# Maturing an antibody Fv against an actinomycete transposase: substitution by substitution

Target (transposase from Actinomycetes, possibly a single domain of it): MESMGKTKHRRPRRSFTPEFKAEIVGLCRRGDRSIGQVAKDFELTGTVVRDWVKQARVTRASATG

Starting antibody Fv (HC = heavy chain variable domain, LC = light chain variable domain): VH: QVQLQESGPGLVKPSETLSLTCTVSGGSISGDHWTWIRQPPGKGLEWIGYISSDGITRYNPSLKSRVTISVDTSKSQFSLKLSSVTAADTAVYYCATGDDDLQPYLGIMDVWGHGTTVTVSS VL: DIQMTQSPSSVSASVGDRVTITCRASQGILSFLAWYQQKPGKAPKLLIYAASSLQSGVPSRFSGSGSGTDFTLTISSLQPEDFATYYCQQVVLAPFTFGQGTKVEIK

Co-folded model of the target and the binder:
């Protein structure tokens, strides 16, 4: 049966803290690992990590204003 | 809460395969990273590897692909096989995991088994 | 691999003493560091995660600090139950390596 055809892999069940997201973004900003490699290393999706990196740029720009 | 217990032979001959099982009780085996750690006599802790509930495995490269970690969700068990053992593999072996609050930190473990001693000897 | 080096290898101290243990990573690990306590014949017990976050049920006399490469575990007033071996562990990049341990002994 081709039920939903949606995501077959569960995302982490718990919310990530802002502190943890900042650490992940920090790893990406250091440049010694790509977003894809960071996602693999922490069992996240590339989409989630990219979203966190994008959000950090938006949040930083807004907060400095 | 979640409880872990190692089981398996305490004596293994050189060149054979060390095989251990960790039985998970008081909770579900899904949702965590299921880890093996070892500690040679009088020495420190060495991370062996883990298997996630989704079947993703990660192994210490120092064990040169001698390691297989697997999970049997129907038995609430995960296992370690270490092939071609030598005296250097003599250690206390622990199974361990991190709870939901630690889940993003894949290597951090707050639930440990009691440890089982494995001696590699002729 | 990231090597974790603990200092000192052992410390002899009295009840009530302030004890400081350091851990140095061979490369930057941000705050992806944990501290464990291990008593003879027992499994390790998690004390600190994320460099400075106190695990539930751990007494407040334990604290962690540092980021990057240099980290410290402090016991503000040593108690009889604190005589044990302490390990740091980096969790930024597999293999998730431990320091070699620091044994805290009764003087």

Transposases are enzymes that move DNA segments from one place to another. Both the structures and the outcomes below were computed, not measured, so read every binding effect as a model's prediction. Residues are numbered sequentially along each chain, not by an antibody scheme.

## The site

The modeled epitope combined helical and loop residues of the target. F16, F20, L27 and F42 offered nonpolar surface, E23, D41 and E43 were acidic, and R14 and R33 were basic.

In the starting design, HC Y50 hydrogen-bonded to target E43, with HC I56 and HC L106 packed nearby. The HC R58 side chain hydrogen-bonded to the backbone of target K40 and D41. HC P104 and HC Y105 lay against F20, and P104 also reached F16. From the light chain, LC F32 touched F20, E23, L27 and F42, LC L30 covered E23, G26 and L27, and LC V92 sat on L27.

Each variant below was built on the best design so far, called the parent.

## LC L93->Y

This CDR-L3 substitution improved predicted binding, and the variant became the parent. L93 had made only slight contact with target R33 and D41, whereas Y93 packed against both. The likely reason is size: tyrosine is larger and aromatic, so it could cover more of these two residues. The pose also shifted, and the neighboring LC V92 lost its backbone hydrogen bond to R33, so the gain came with a small cost.

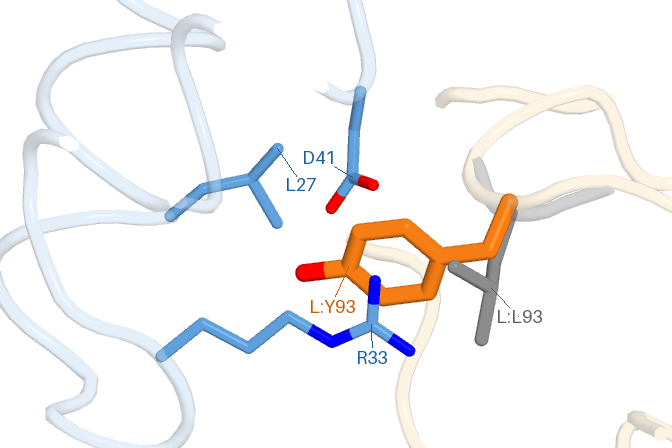
LC L93->Y with target L27, R33 and D41; the old side chain is gray, the new one orange and the target's residues blue, with the old binder laid onto the new pose. Throughout, dashed lines are the polar contacts of just the one model drawn; the discussion ignores those that don't recur across predictions.

## HC H33->Y + HC I56->V + HC R58->G + HC L106->F

Together, these four substitutions were predicted to weaken binding severely, and the parent was kept. The model could not place the variant reliably, so its new contacts are unknown. In the parent, H33 (CDR-H1) hydrogen-bonded to target E43, I56 (CDR-H2) packed on E43, R58 (CDR-H2) held the backbone of K40 and D41, and L106 (CDR-H3) covered F42 and E43. Glycine has no side chain to replace what R58 did, which may have contributed, but the combination doesn't show which change mattered most.

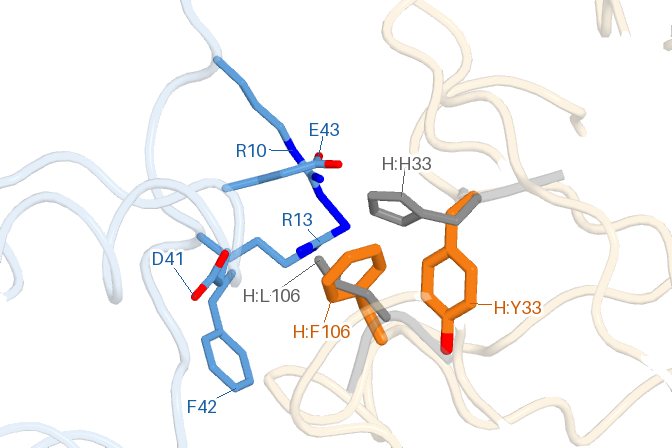
HC L106->F and HC H33->Y with target R10, R13, D41, F42 and E43, the variant laid onto the earlier design's pose.

## HC Y105->G

Predicted affinity decreased sharply with this single CDR-H3 substitution, and the parent stayed in place. Y105 had packed against target F20. Glycine removes the whole aromatic side chain, leaving nothing to cover that phenylalanine, which probably explains at least part of the loss. No dependable pose was found for the variant.

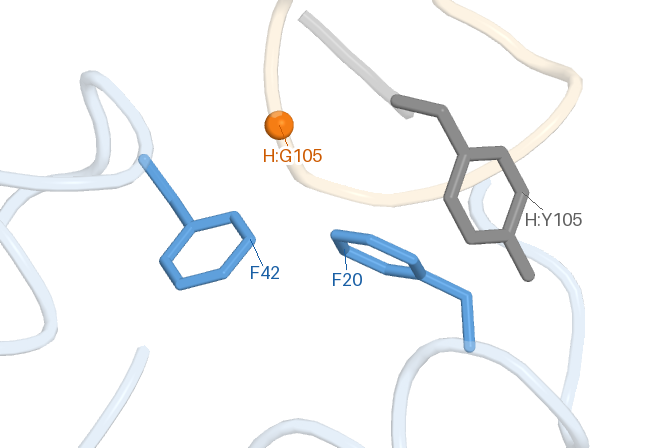
HC Y105->G with target F20 and F42, the variant laid onto the earlier design's pose.

## HC L106->Q

The predicted effect was strongly negative, so the parent did not change. In CDR-H3, L106 had packed on target F42 and E43. Glutamine is of similar size but polar, and a polar side chain is likely a poor partner for the ring of F42. Here the substitution stood alone, so the drop belongs to position 106, although the variant's own contacts could not be modeled with confidence.

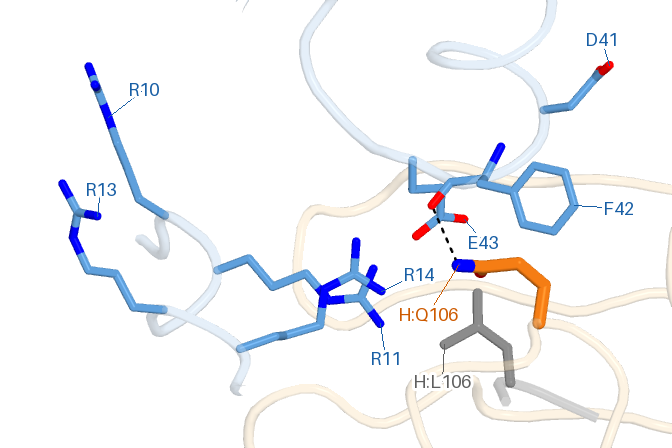
HC L106->Q with target R10, R11, R13, R14, D41, F42 and E43.

## HC Y50->R

This CDR-H2 substitution was predicted to impair binding badly, and the parent was retained. Y50 had hydrogen-bonded to target E43. Charge alone would not have suggested this result, since a positive arginine could in principle attract a negative glutamate. The variant had no reliable pose, and the parent's contacts show only what was at stake, not why arginine failed to replace it.

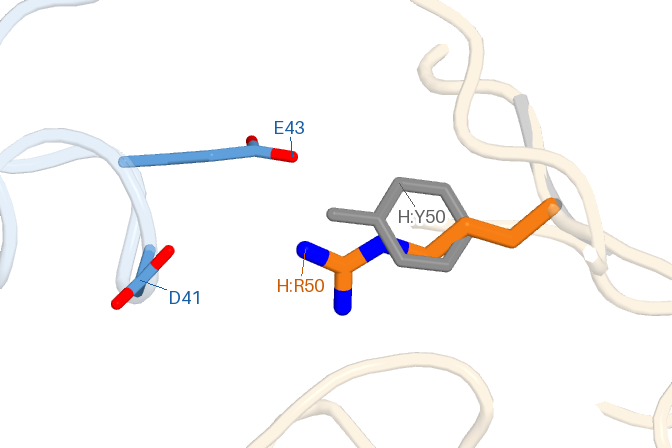
HC Y50->R with target D41 and E43, the variant laid onto the earlier design's pose.

## HC S52->T + HC Q103->T + HC L106->Y + LC F32->T

Predicted binding was greatly reduced by this combination, and the parent carried on unchanged. Two of the positions had little to lose: S52 (CDR-H2) only grazed target E43, and Q103 (CDR-H3) had no steady contact. The other two were well buried in the interface, L106 on F42 and E43, and LC F32 (CDR-L1) on F20, E23, L27 and F42. Threonine is smaller than phenylalanine and has no ring, a plausible source of trouble, but the four effects cannot be separated.

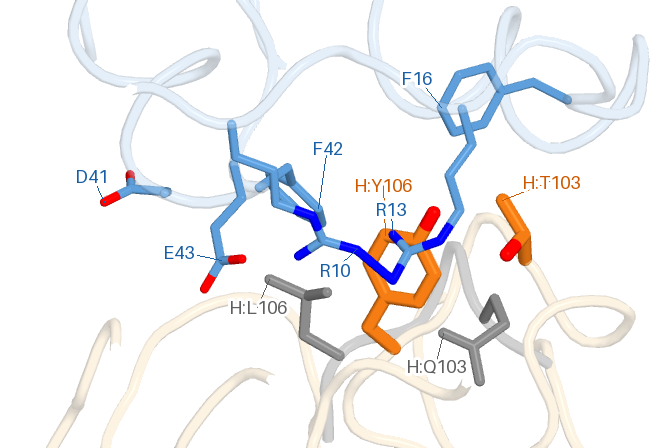
HC L106->Y and HC Q103->T with target R10, R13, F16, D41, F42 and E43, the variant laid onto the earlier design's pose.

## HC D54->Q + LC G28->E + LC L30->H + LC V92->W

The model predicted much weaker binding for this set, which left the parent as it was. D54 (CDR-H2) had only marginal contact with target K8 and R10. In CDR-L1, G28 made a backbone hydrogen bond to target R30, and L30 packed on E23, G26, L27 and R30. In CDR-L3, V92 sat on L27. Tryptophan is far bulkier than valine and may not have fitted there, but any of the four could have been responsible, and no trustworthy pose exists to settle it.

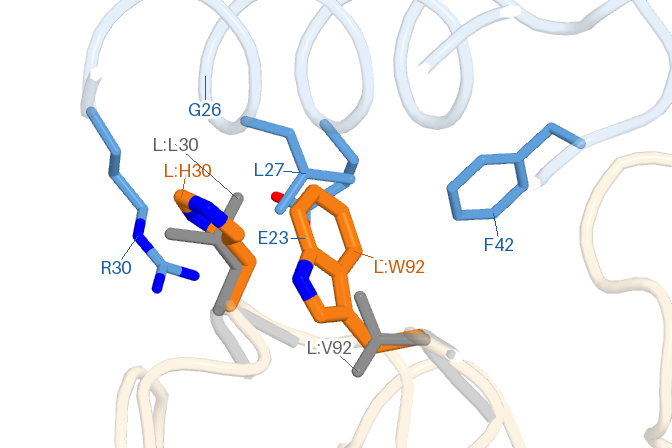
LC V92->W and LC L30->H with target E23, G26, L27, R30 and F42, the variant laid onto the earlier design's pose.

## LC L30->R

Predicted affinity increased with this CDR-L1 substitution, and the variant became the new parent. L30 had packed on target E23, G26, L27 and R30. R30 of the light chain kept the contacts with E23, G26 and L27 and added a salt bridge to E23. Opposite charges meeting at E23 are the likeliest source of the gain. The pose shifted as well: LC S31 gained a hydrogen bond to E23, while LC G28 lost its backbone hydrogen bond to the target's own R30.

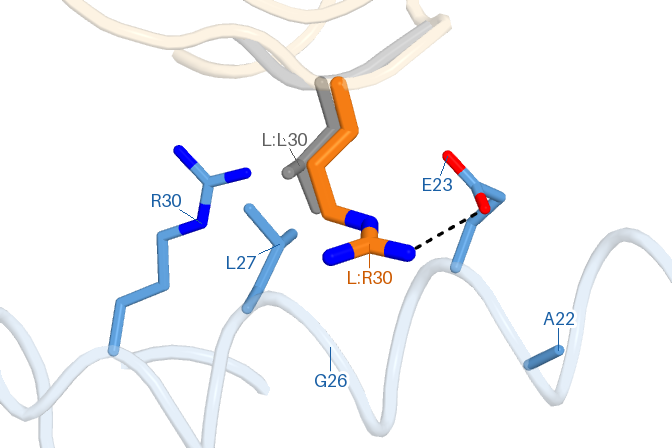
LC L30->R with target A22, E23, G26, L27 and R30.

## HC G31->H + HC S53->R + HC Y105->N + LC R30->G

This group was predicted to weaken binding drastically, so the parent remained. G31 (CDR-H1) had made a backbone hydrogen bond to target R11, which S53 (CDR-H2) touched only lightly. Y105 packed on F20, and LC R30 held its salt bridge with E23. Changing R30 to glycine removed the charge that paired with E23, a probable cost, though its share of the loss cannot be isolated. The variant's pose was unreliable.

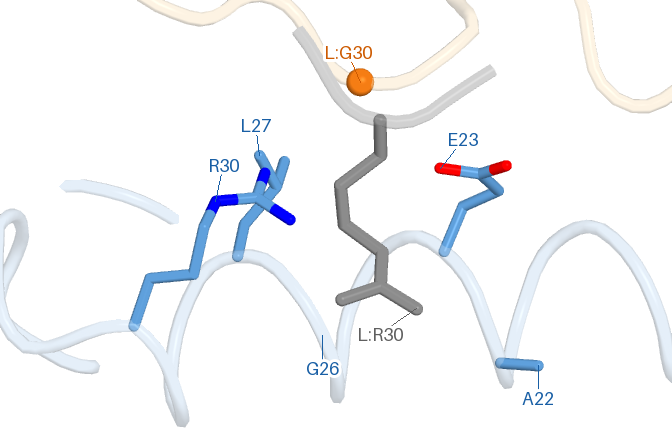
LC R30->G with target A22, E23, G26, L27 and R30.

## HC D54->E

Predicted binding was essentially unchanged, and the parent was kept. By this stage D54, in CDR-H2, had no steady contact with the target, and E54 made none either. The substitution kept the negative charge and only lengthened the side chain, so a neutral result is unsurprising.

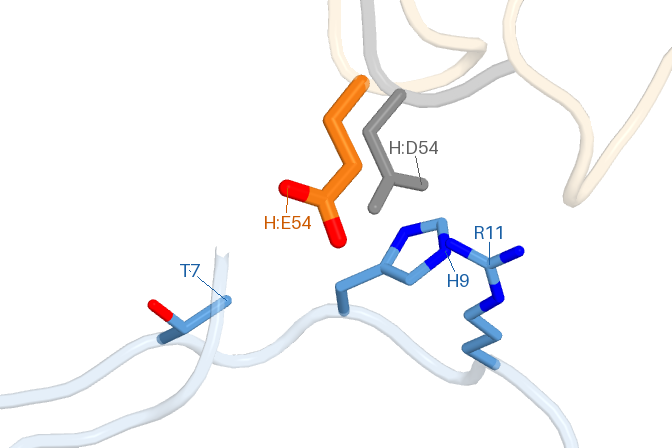
HC D54->E with target T7, H9 and R11.

## HC P104->E + HC L106->P + LC R30->L + LC Y93->L

The predicted effect was heavily negative, and the parent stood. P104 (CDR-H3) had packed on target F16 and F20, and L106 on F42 and E43. The two light chain changes restored the original leucines, giving up the salt bridge from R30 to E23 and the packing of Y93 on R33 and D41. A charged glutamate also seems ill-suited to the aromatic pair F16 and F20. With four changes and no confident placement, the blame cannot be divided.

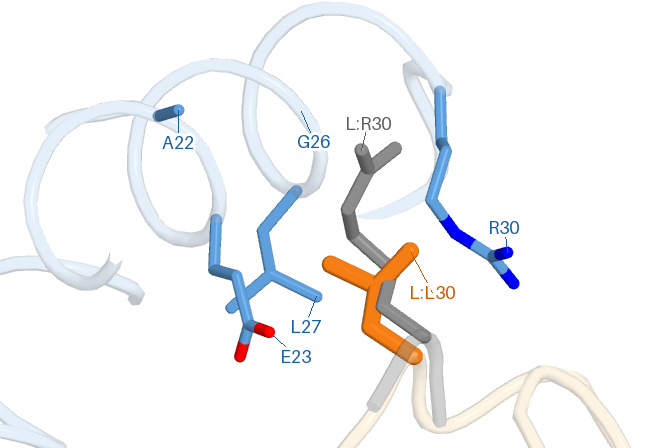
LC R30->L with target A22, E23, G26, L27 and R30.

## LC V92->S

On its own, this CDR-L3 substitution was predicted to impair binding severely, and the parent was not replaced. V92 had packed on target L27. Serine is smaller and polar, so it probably could not supply the same nonpolar contact. The variant's new contacts could not be determined.

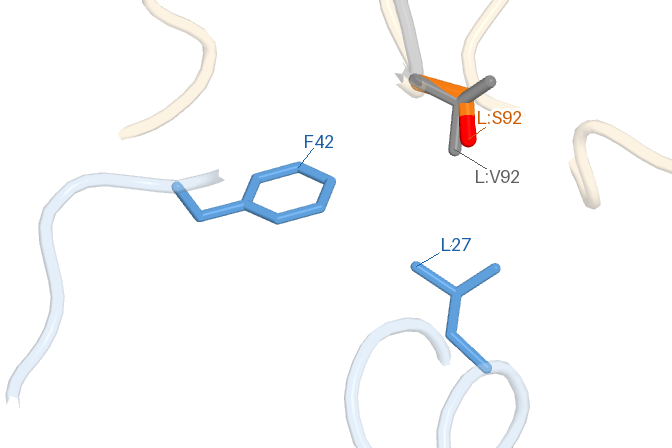
LC V92->S with target L27 and F42, the variant laid onto the earlier design's pose.

## HC G98->T

This CDR-H3 substitution was predicted to strengthen binding, and the variant became the parent. Neither G98 nor T98 had a steady contact with the target. The pose shifted, so the effect may have been indirect, but the contacts do not explain it.

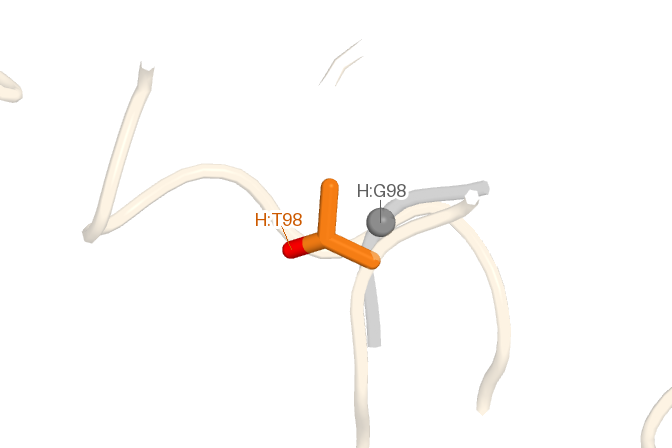
HC G98->T, with no target residue close enough to be drawn.

## HC D54->S + HC I108->L + LC V91->L + LC F96->Y

Predicted binding improved with this combination, which became the parent. None of the four positions made a substantial contact before or after: HC 54 and HC 108 had none that were steady, LC 91 (CDR-L3) grazed target F42 throughout, and LC Y96 (CDR-L3) newly brushed D41.

The clearer changes came elsewhere as the pose shifted. LC Q27 gained a hydrogen bond to R33, LC G28 gained one through its backbone to the same residue, and LC F32 reached I24, while LC Y93 stopped packing on R33. The added polar contacts with R33 may have helped, but the gain cannot be assigned to any one substitution.

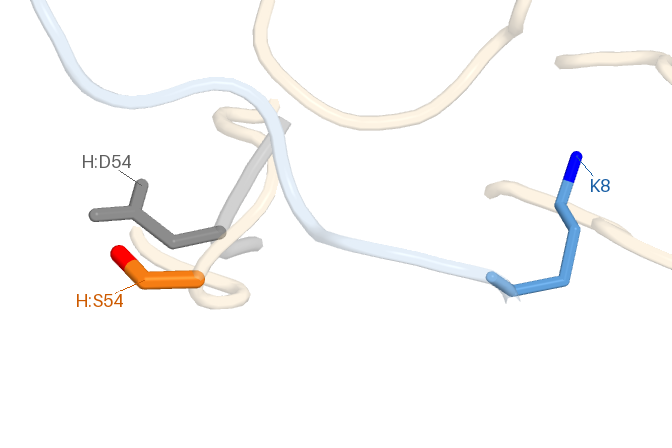
HC D54->S with target K8.

## LC F32->V

Predicted affinity fell steeply with this single CDR-L1 substitution, so the parent held its place. F32 had packed on target F20, E23, I24, L27 and F42. Valine is also nonpolar, but it is smaller and lacks a ring, so it likely could not span all five residues. No credible pose emerged.

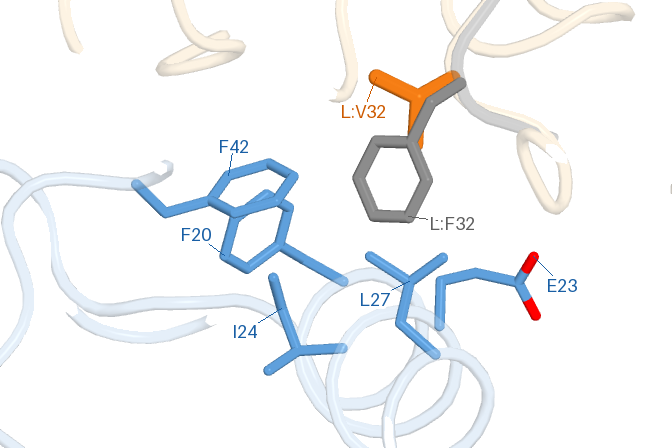
LC F32->V with target F20, E23, I24, L27 and F42, the variant laid onto the earlier design's pose.

## HC I56->V

This CDR-H2 substitution left predicted binding about the same, and the parent was kept. I56 packed on target E43, and so did V56. Valine is only slightly smaller and equally nonpolar, which fits the neutral result.

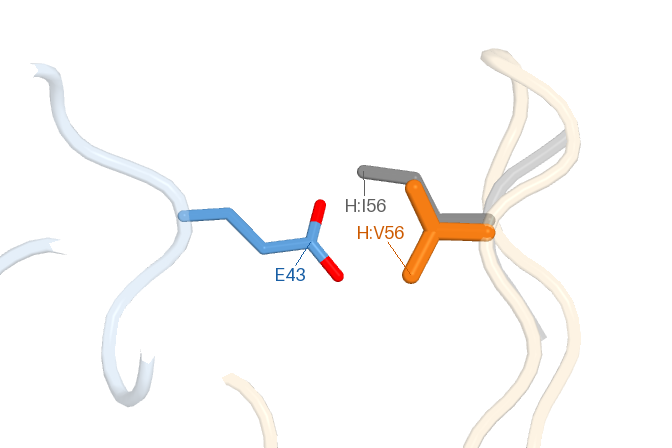
HC I56->V with target E43.

## The best design

The best design was therefore the parent from HC D54->S + HC I108->L + LC V91->L + LC F96->Y, which also carried LC L93->Y, LC L30->R and HC G98->T. Its predicted binding was far better than that of the starting antibody.

Best antibody Fv: VH: QVQLQESGPGLVKPSETLSLTCTVSGGSISGDHWTWIRQPPGKGLEWIGYISSSGITRYNPSLKSRVTISVDTSKSQFSLKLSSVTAADTAVYYCATTDDDLQPYLGLMDVWGHGTTVTVSS VL: DIQMTQSPSSVSASVGDRVTITCRASQGIRSFLAWYQQKPGKAPKLLIYAASSLQSGVPSRFSGSGSGTDFTLTISSLQPEDFATYYCQQLVYAPYTFGQGTKVEIK

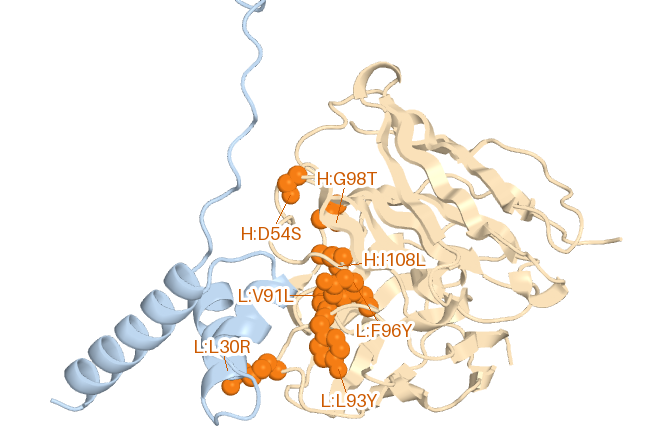
The whole final complex, with the target pale blue, the binder pale orange and the side chains that differ from the start shown as orange spheres.

## What this target wants from a binder

The predictions favor nonpolar and aromatic side chains over the target's F16, F20, L27 and F42. LC 32 is the clearest case: keep phenylalanine, since valine alone failed and threonine failed within a combination. HC 105 favors tyrosine over F20; glycine alone failed, as did a set containing asparagine. LC 92 favors valine on L27, where serine alone failed and tryptophan failed in company. HC 106 favors leucine: glutamine alone was poor, and phenylalanine, tyrosine and proline appeared only in failing combinations, so their individual effects remain open. The same doubt covers HC P104.

Near the acidic residues, the predictions favor well-matched polar groups. Arginine at LC 30 pairs with E23 and improved on leucine. Tyrosine at HC 50 hydrogen-bonds to E43, and arginine did not replace it, so positive charge is not a universal answer to an acidic target residue. HC H33 and HC R58 also look worth keeping for their hydrogen bonds, though they were changed only as part of a group. Tyrosine at LC 93 was better than leucine when tested alone, and in the best design it still packs on D41.

Some positions leave more freedom. HC 56 accepted isoleucine or valine, and HC 54 accepted aspartate or glutamate, with serine there arriving in a favorable combination. Threonine at HC 98 is favored for reasons the contacts do not reveal.

What the predictions advise against is shrinking the side chains that cover the nonpolar patch, putting polar groups over it, or changing several contact residues at once, which also hides the cause of any loss.